Scientist: How does a small protein grip a site that mixes a proline-rich loop, exposed arginines and a few greasy helical side chains?

Colleague: Prolines offer surface for packing, backbone groups take hydrogen bonds, and arginines can pair with acids or rest against rings. The difficulty is fitting these together on the target, the GntR-family transcriptional regulator YhcF. All the structures and binding effects here are computed, and none is measured.

Scientist: The target sequence is: MIIEVEPRGPLPPYEQIRRQILALVVSGELAPGARLPTIRQLSGDLNVAPNTVARAFRELEAVGVLSSRRRHGTSVTDDAREHARAALSGAAPPPAAGTAPPTRPPDLEEAARAFTAHAHGLGHGLDEALEAVRRSW

The starting design, a 93-residue minibinder, is: SNNDEDPNTPAGFYAMLARDHVYYSKKFDELASAILADRGMSAGEARTALRKLEKLFDEIADSAAFGNPDWAKAHATFEFTKAVLLRIIKENQ

The two are predicted to dock like this:
């Protein structure tokens, strides 16, 4: 099982993990009954906090893709492929224009929209935000 | 101490992590605002600010498991503010 996490990417790490497990289930690379690494093993392999993996697993359990059993760890459910397809097509909206997949850097218009929203959220007006950009340039 | 207030209990530990996410998100927004308002930042100051910005964003990422972060906003703010700092460093080196 190959999962990659970009910790400063456009998706939070737990969502990156959740989406990649869903994709592996849909593709058949994770078959029904397959056992996942433990939360400790996966968090170590991905260099993320253990609770990041734990959140991804809890969300995948909630949609019926994973199941945890005492002493048996976490495994892919019998109905996982159907649940995973539903989760990918309906539960997670596509990234908005400012949240493109991590395979591409944000463009300038995307960065400007985010900056403008941030400055407005801090109580700065448009003229203040534009002046700050000009002075920092 | 109360169950949720004692970080040495499981419930208190998770409550502390949720408060950490709120705290680091606030500190991150404050730092980003200060960087973008600064009109005379040196390259040395920009390198220091970049390290602080990266550290705060990493703390947001580590604590995101305990909250419902507006990640798109935080990430866009991080990338834009970082780009500003990198330009200051490049132009003044």

Where does it sit?

Colleague: Helices 2 and 3 meet the target's loop around Arg8, and the binder loop between them reaches target Arg55. Ser33 and Phe80 touch a hydrophobic patch that includes target Phe115 and Leu122. Residues are the binder's unless I assign them to the target. Each step is compared with the baseline, the best design so far.

Scientist: What happens with Phe57→Trp + Trp71→Asp + Glu79→Ser?

Colleague: Predicted affinity decreases, and no reliable pose emerges. In the baseline, Phe57 rests against target Arg8, which Glu79 only grazes. Trp71 covers target Pro10 through Pro13 and hydrogen-bonds to the backbone of target Gly9. A small, charged aspartate is an unlikely substitute for that ring, though any of the three replacements could contribute.

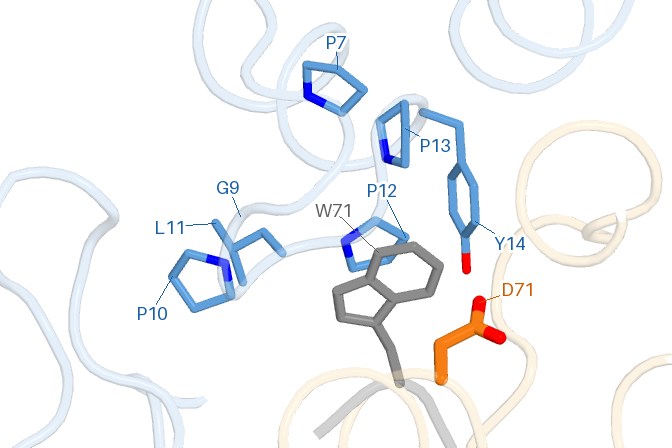
Trp71→Asp beside target Gly9 to Tyr14, with the old side chain gray, the new one orange and target residues blue. In every panel, a dashed line is a polar contact in that particular model; the text goes by what most predictions agree on, which may be fewer bonds.

Scientist: And Ala64→Ser?

Colleague: Computed binding is about unchanged, so the baseline stays. This loop position keeps its backbone hydrogen bond to target Arg55, and the hydroxyl finds no target partner. Phe66 gains a backbone bond to the same arginine, while Phe80 leaves target Val133.

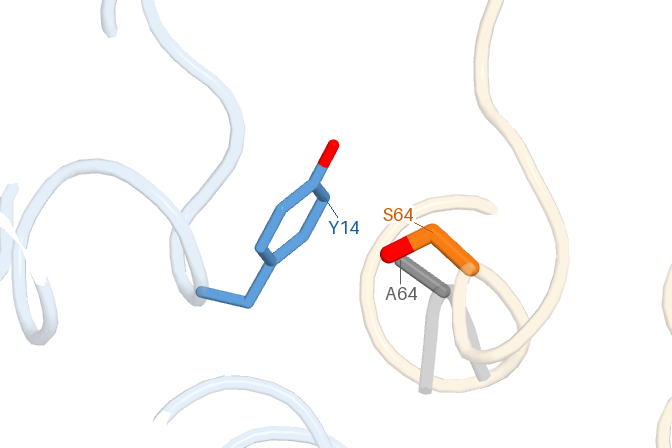
Ala64→Ser near target Tyr14.

Scientist: What about Glu54→Lys, in helix 2?

Colleague: It is predicted to destabilize the complex, with no dependable placement of the binder. Glu54 packs against target Arg8 and forms a salt bridge with it. Lysine presumably turns that attraction into repulsion.

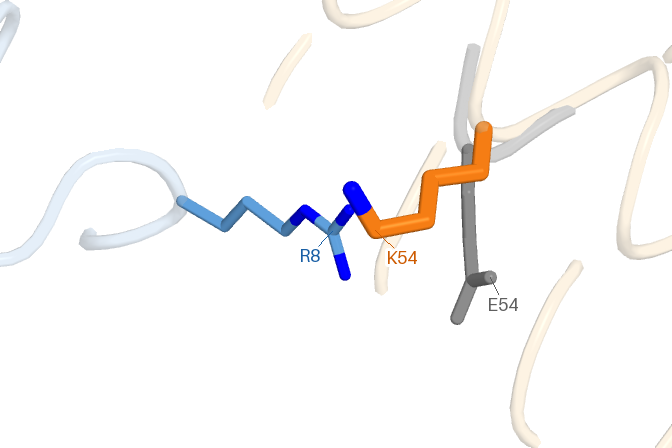
Glu54→Lys beside target Arg8.

Scientist: How does Asp29→Glu + Ala61→Lys + Thr77→Ile fare?

Colleague: It is a poorer predicted binder, and its pose is uncertain. Asp29 and Thr77 only brush target His118 and Ala114, respectively, whereas Ala61 sits against target Pro13. A long, positive lysine may fit badly there, but its effect isn't isolated.

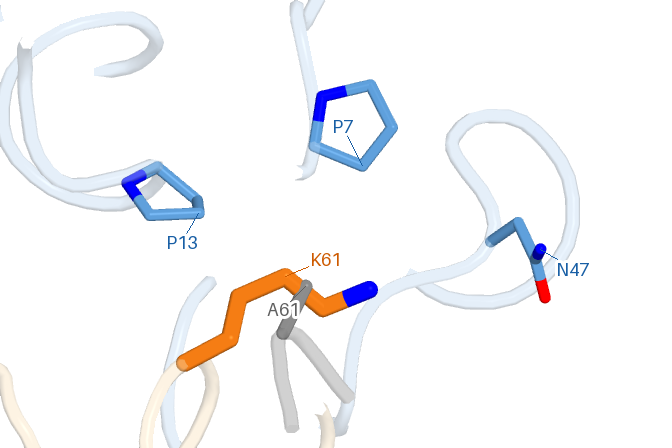
Ala61→Lys near target Pro7, Pro13 and Asn47.

Scientist: Take Leu36→Met, in helix 1.

Colleague: Computed binding goes up, and this becomes the baseline. Leucine skims target Phe115, while the more flexible methionine has no consistent target contact. The binder shifts and Phe80 loses target Val133, so the contacts don't explain the gain.

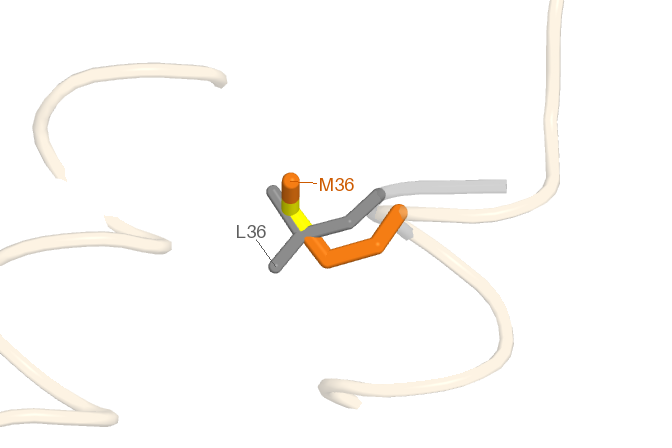
Leu36→Met, with no target residue close enough to draw.

Scientist: With Met36 in place, what does Ala64→Ser do?

Colleague: The design is less likely to bind, by the model. In this baseline, Ala64 packs against target Tyr14. Serine keeps the backbone bond to target Arg55 but gives up that packing. As the pose moves, Ala65 leaves target Arg55 and Phe66 leaves target Asn51, so the loop seems less well seated.

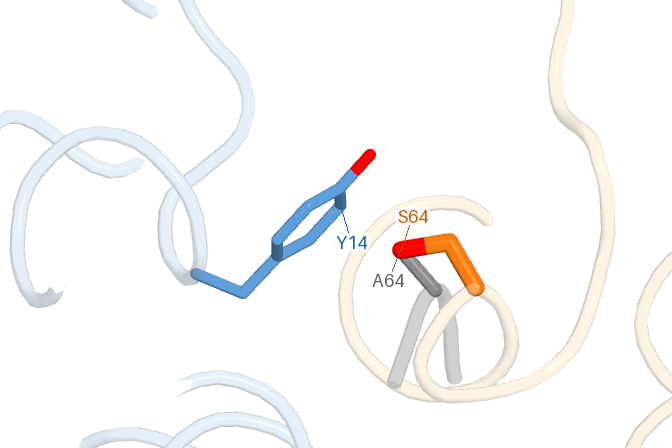
Ala64→Ser and nearby target Tyr14.

Scientist: What comes of Phe13→Tyr + Asn68→Ala + Phe78→His?

Colleague: Predicted affinity decreases sharply, leaving no trustworthy pose. In the baseline, Phe13 has no stable target contact, Asn68 grazes target Arg55, and Phe78 lies against target Arg8. Histidine's smaller, more polar ring may support that arginine less well, although the three effects can't be separated.

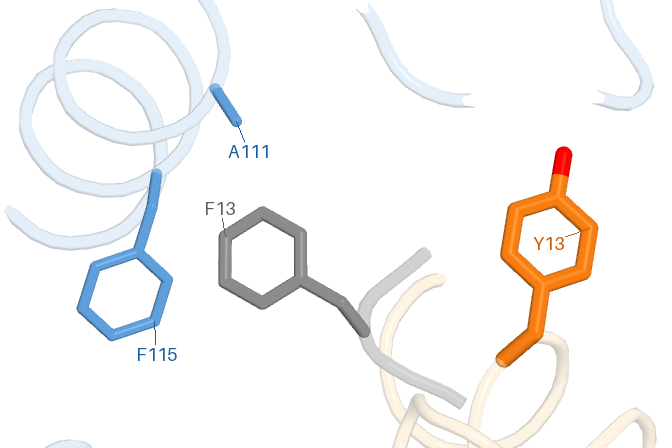
Phe13→Tyr near target Ala111 and Phe115.

Scientist: And Val22→Glu + Ala64→Ser + Pro69→Glu?

Colleague: That is a much better predicted binder, and it becomes the baseline. The binder shifts, and position 64 trades packing on target Tyr14 for packing on target Asn51 and Arg55. Ser64 hydrogen-bonds to both the side chain and backbone of target Thr52, and keeps the backbone bond to target Arg55. Phe13 now settles against target Ala54, Arg55 and Arg58, while Ala65 and Phe66 lose packing.

Scientist: What do the glutamates contribute?

Colleague: Neither holds a steady target contact; previously Val22 had none and Pro69 only brushed target Tyr14. Yet serine alone lowers computed binding on the same baseline, so one or both seem to matter. Removing proline may free the backbone near the start of helix 3, or the added negative charge may suit this arginine-rich site.

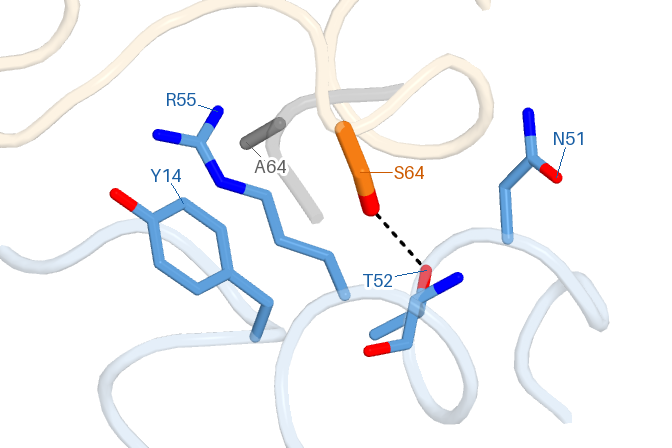
Ala64→Ser among target Tyr14, Asn51, Thr52 and Arg55.

Scientist: How about Tyr14→Phe + Asp29→Ser + Ser63→Tyr?

Colleague: Computed binding goes down a long way. Position 14 loses its light contacts with target Arg55, Arg58 and Glu59, and position 29 those with target His118 and Leu122. Tyr63, like serine, merely grazes target Asn51. In the shifted pose, Ser64 loses its packing on target Asn51 and both bonds to target Thr52. New hydrogen bonds, from Ala61 to target Thr52 and Ser64 to target Asn51, apparently don't compensate.

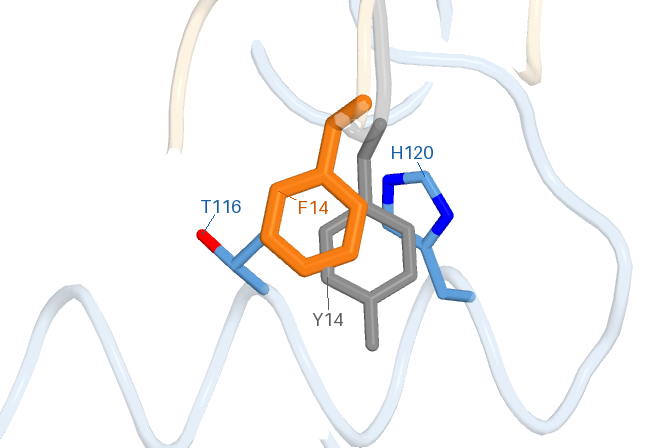
Tyr14→Phe with target Thr116 and His120.

Scientist: What does Phe66→Ser do in the loop?

Colleague: It is predicted to destabilize the complex severely. Phe66 only skirts target Pro12, Tyr14 and Arg55. Ser66 gains backbone hydrogen bonds to the latter two, and Leu17 reaches target Asn51, but Ser64 stops packing against target Arg55. The ring may brace the binder's own loop, a job its light target contacts wouldn't reveal.

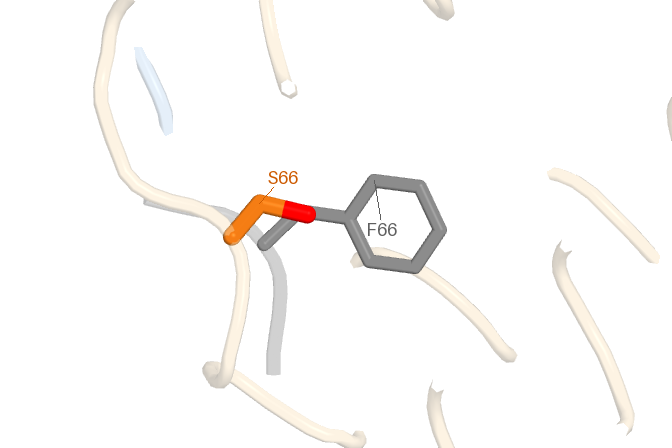
Phe66→Ser, with no target residue within drawing range.

Scientist: What of Ala37→Asn + Arg39→His + Phe57→Ala?

Colleague: It is a poorer predicted binder. Position 37 makes no lasting target contact either way, and His39 removes a positive charge near target Arg135. Ala57, however, scarcely reaches target Arg8, where phenylalanine packed, and Ala61 loses target Pro13. That lost packing may outweigh a new backbone bond from Glu54 to target Arg8 and the departure of Lys82 from that like charge.

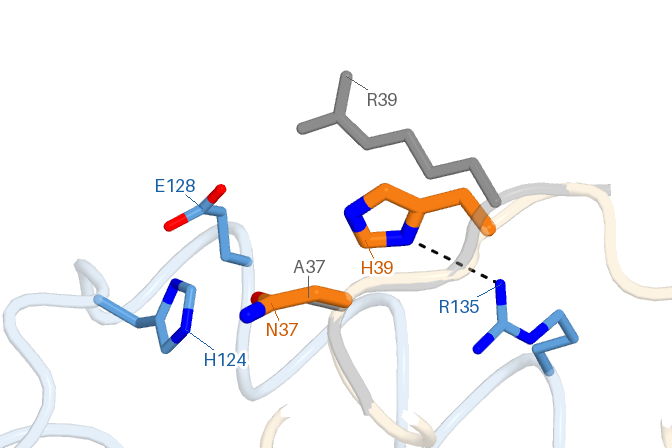
Arg39→His and Ala37→Asn near target His124, Glu128 and Arg135.

Scientist: And Tyr14→Gly + Asp58→Glu + Ala65→Val?

Colleague: Predicted affinity decreases steeply. Glu58 keeps the charge of aspartate but not its salt bridge to target Arg8, suggesting that length matters. Gly14 loses tyrosine's light contacts and may loosen helix 1, since Phe13 leaves target Ala54 and Arg55, and Leu17 also leaves that arginine. Val65 grazes target Arg55 as alanine does, and Phe66 gains a backbone bond to target Tyr14. No single replacement can be blamed.

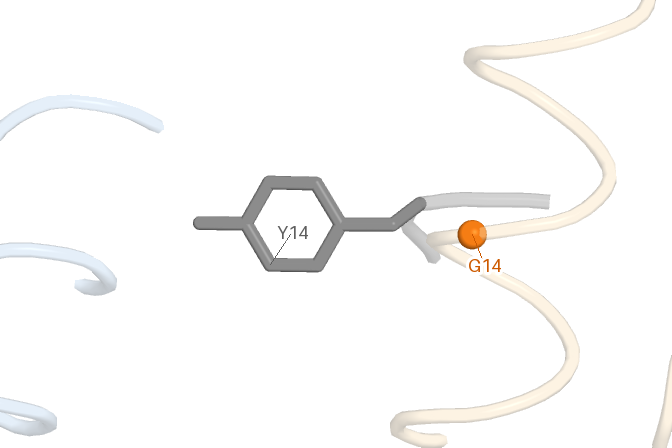
Tyr14→Gly, with no target residue near enough to show.

Scientist: Consider Asn8→Ala + Tyr14→Trp + Trp71→Val.

Colleague: By the model, it is far less likely to bind, and no convincing pose is found. In the baseline, Asn8 makes a backbone hydrogen bond to target Arg58, and Tyr14 lies at the interface's edge. Valine has neither Trp71's broad face for target Leu11 to Pro13 nor its ring NH for target Gly9. That is a plausible cause, though untested alone.

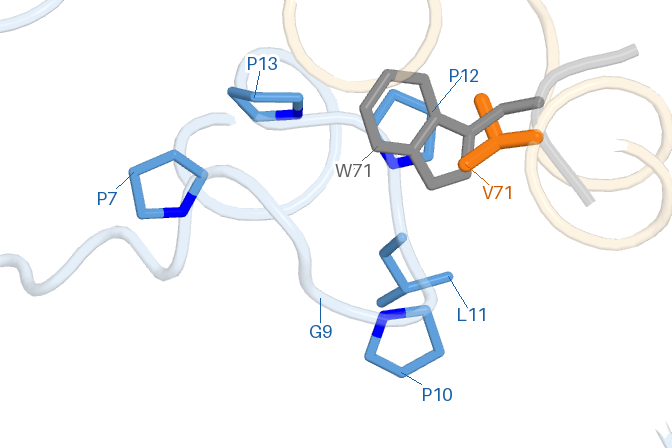
Trp71→Val beside target Pro7 and Gly9 to Pro13.

Scientist: What about Arg39→Glu?

Colleague: Predicted affinity holds roughly level, and the baseline keeps arginine. Arg39 sits near the like charge of target Arg135, but glutamate forms no steady contact in its place. That repulsion probably costs little, perhaps because water screens it.

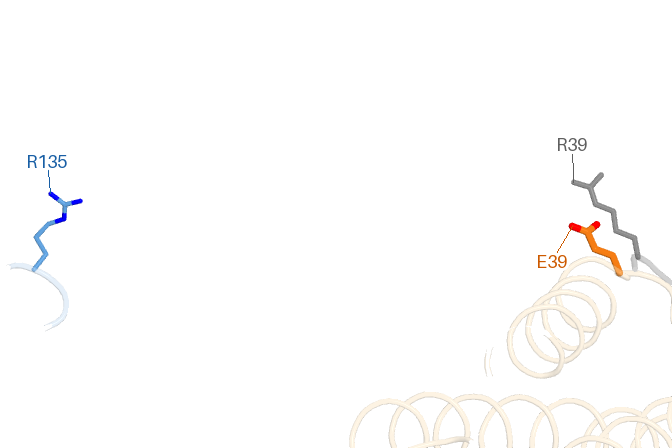
Arg39→Glu near target Arg135.

Scientist: And Trp71→His by itself?

Colleague: Computed binding goes down. Histidine keeps the hydrogen bond to target Gly9 and packs on target Pro10 to Pro12, but the smaller ring no longer reaches target Pro13. His75 also loses its bond to target Gly9, and Ser64 its packing on target Asn51 and its bond to the backbone of target Thr52.

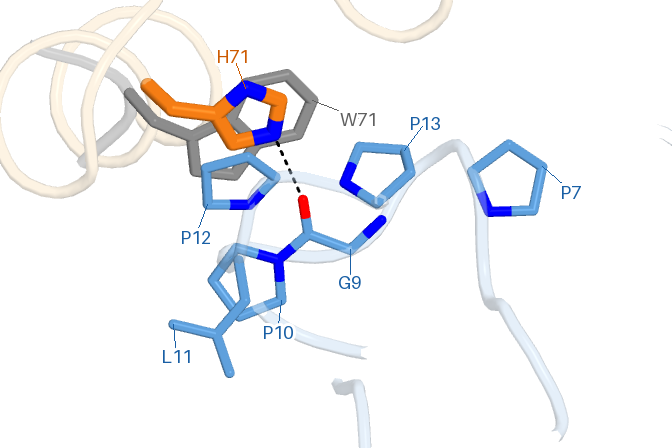
Trp71→His alongside target Gly9 to Pro13.

Scientist: How does Trp71→Tyr compare with the baseline?

Colleague: It too is a poorer predicted binder. Tyrosine covers target Pro10 through Pro13 but misses the hydrogen bond to target Gly9, and His75 and Ser64 suffer the same losses as with histidine. Each substitute does part of tryptophan's job, which suggests that this position needs both the broad ring and a well-placed donor.

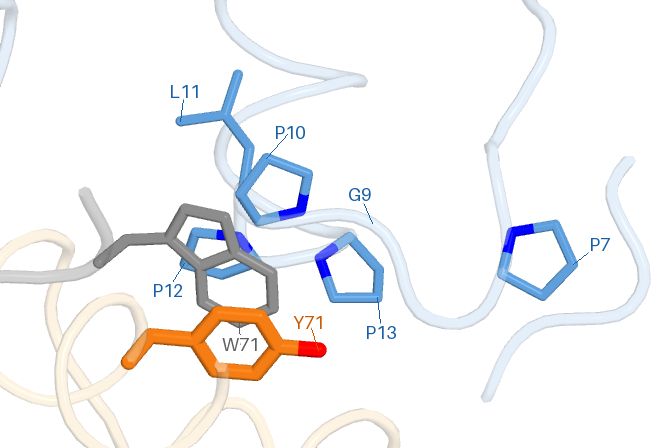
Trp71→Tyr alongside target Gly9 to Pro13.

Scientist: What happens with Ala61→Ile + Phe66→Trp + Ala76→Met?

Colleague: The combination is predicted to destabilize the complex. Ile61 packs on target Pro7 and Arg8 instead of Pro13, and Trp66 keeps phenylalanine's light contacts. Met76 reaches target Phe115, where alanine only brushed target Ala114. But the binder moves, Phe80 loses target Phe115, and Ser64 stops packing on target Arg55. The added bulk seems to displace existing contacts.

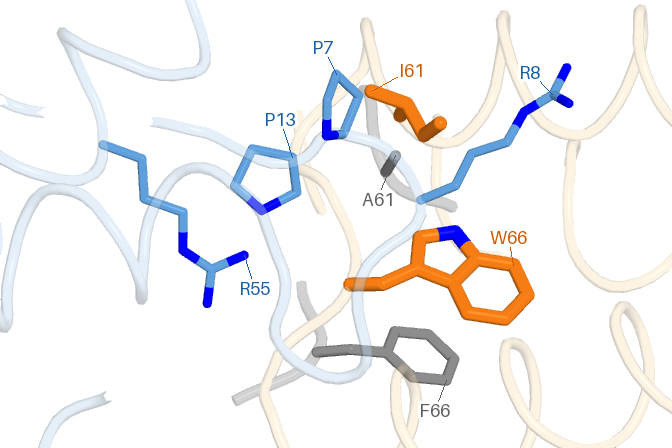
Ala61→Ile and Phe66→Trp near target Pro7, Arg8, Pro13 and Arg55.

Scientist: And Met36→Phe?

Colleague: Computed binding hardly changes, so methionine stays. It lightly touches target Ala132 and Ser136, whereas phenylalanine packs against target His118. A new contact at this edge needn't bring a predicted gain.

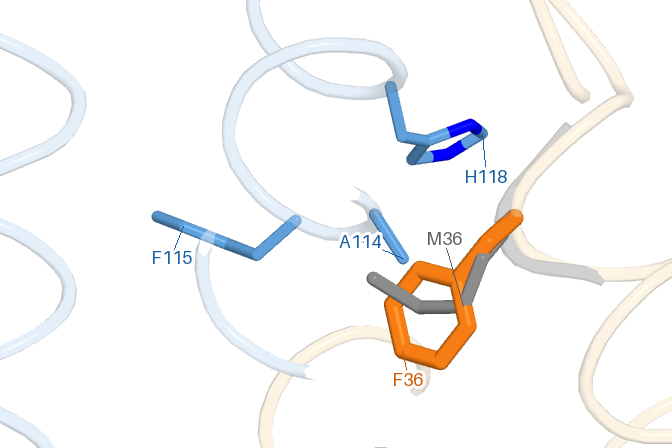
Met36→Phe near target Ala114, Phe115 and His118.

Scientist: What about Asp58→Ser + Ser64→Gln + Ala76→Leu?

Colleague: It is a far poorer predicted binder. Ser58 cannot make the salt bridge to target Arg8, and Leu76 finds no steady partner. The longer Gln64 spreads over target Pro13, Tyr14, Asn51 and Thr52 and bonds to the backbone of target Tyr14, but loses serine's bonds to target Thr52. Ser63 gains a backbone bond to target Asn51, while Glu54 and Ala61 lose their packing. The new contacts appear not to replace the old ones.

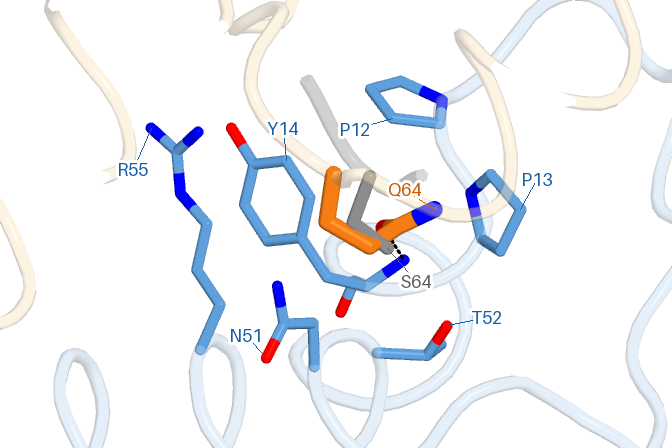
Ser64→Gln among target Pro12 to Tyr14, Asn51, Thr52 and Arg55.

Scientist: Which design is best overall?

Colleague: The one carrying Val22→Glu + Leu36→Met + Ala64→Ser + Pro69→Glu. It is a far better predicted binder than the start, with a confidently modelled interface.

Its sequence is: SNNDEDPNTPAGFYAMLARDHEYYSKKFDELASAIMADRGMSAGEARTALRKLEKLFDEIADSSAFGNEDWAKAHATFEFTKAVLLRIIKENQ

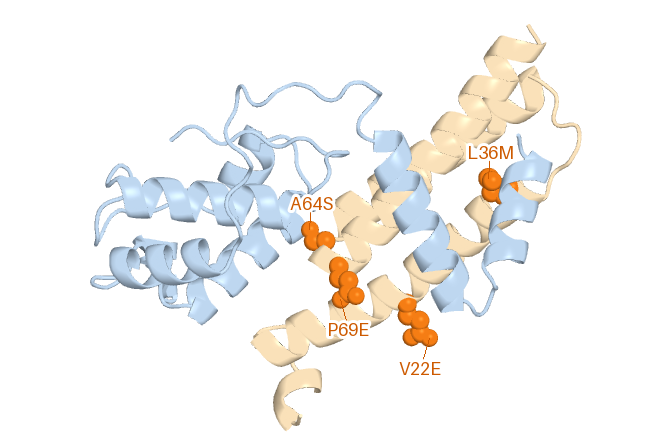
The final complex, with the target pale blue, the binder pale orange and side chains that differ from the start as orange spheres.

Scientist: So what does this target want from a binder?

Colleague: The predictions favor acids at 54 and 58 to pair with target Arg8, with Phe57 and Phe78 packed against it. Along the target's proline-rich loop, they favor Trp71 for both packing and hydrogen bonding, His75 bonding to the backbone, and a small Ala61 against target Pro13. Ser64 suits target Thr52, but brings a predicted gain only in the design that also has Glu22 and Glu69. Phe13 and Leu17 cover target Arg55, and Phe80 supplies a ring for target Phe115.

The clearest things to avoid are a positive charge at 54, a smaller ring at 71 and serine in place of Phe66. Changing Tyr14 or Asp58, shrinking Phe57 and enlarging Ala61 also look unfavorable, though that evidence comes only from combined replacements. Positions 36 and 39 appear more tolerant. Throughout, the predictions favor keeping the contacts around target Arg8, Gly9 and Thr52 over adding new ones at their expense.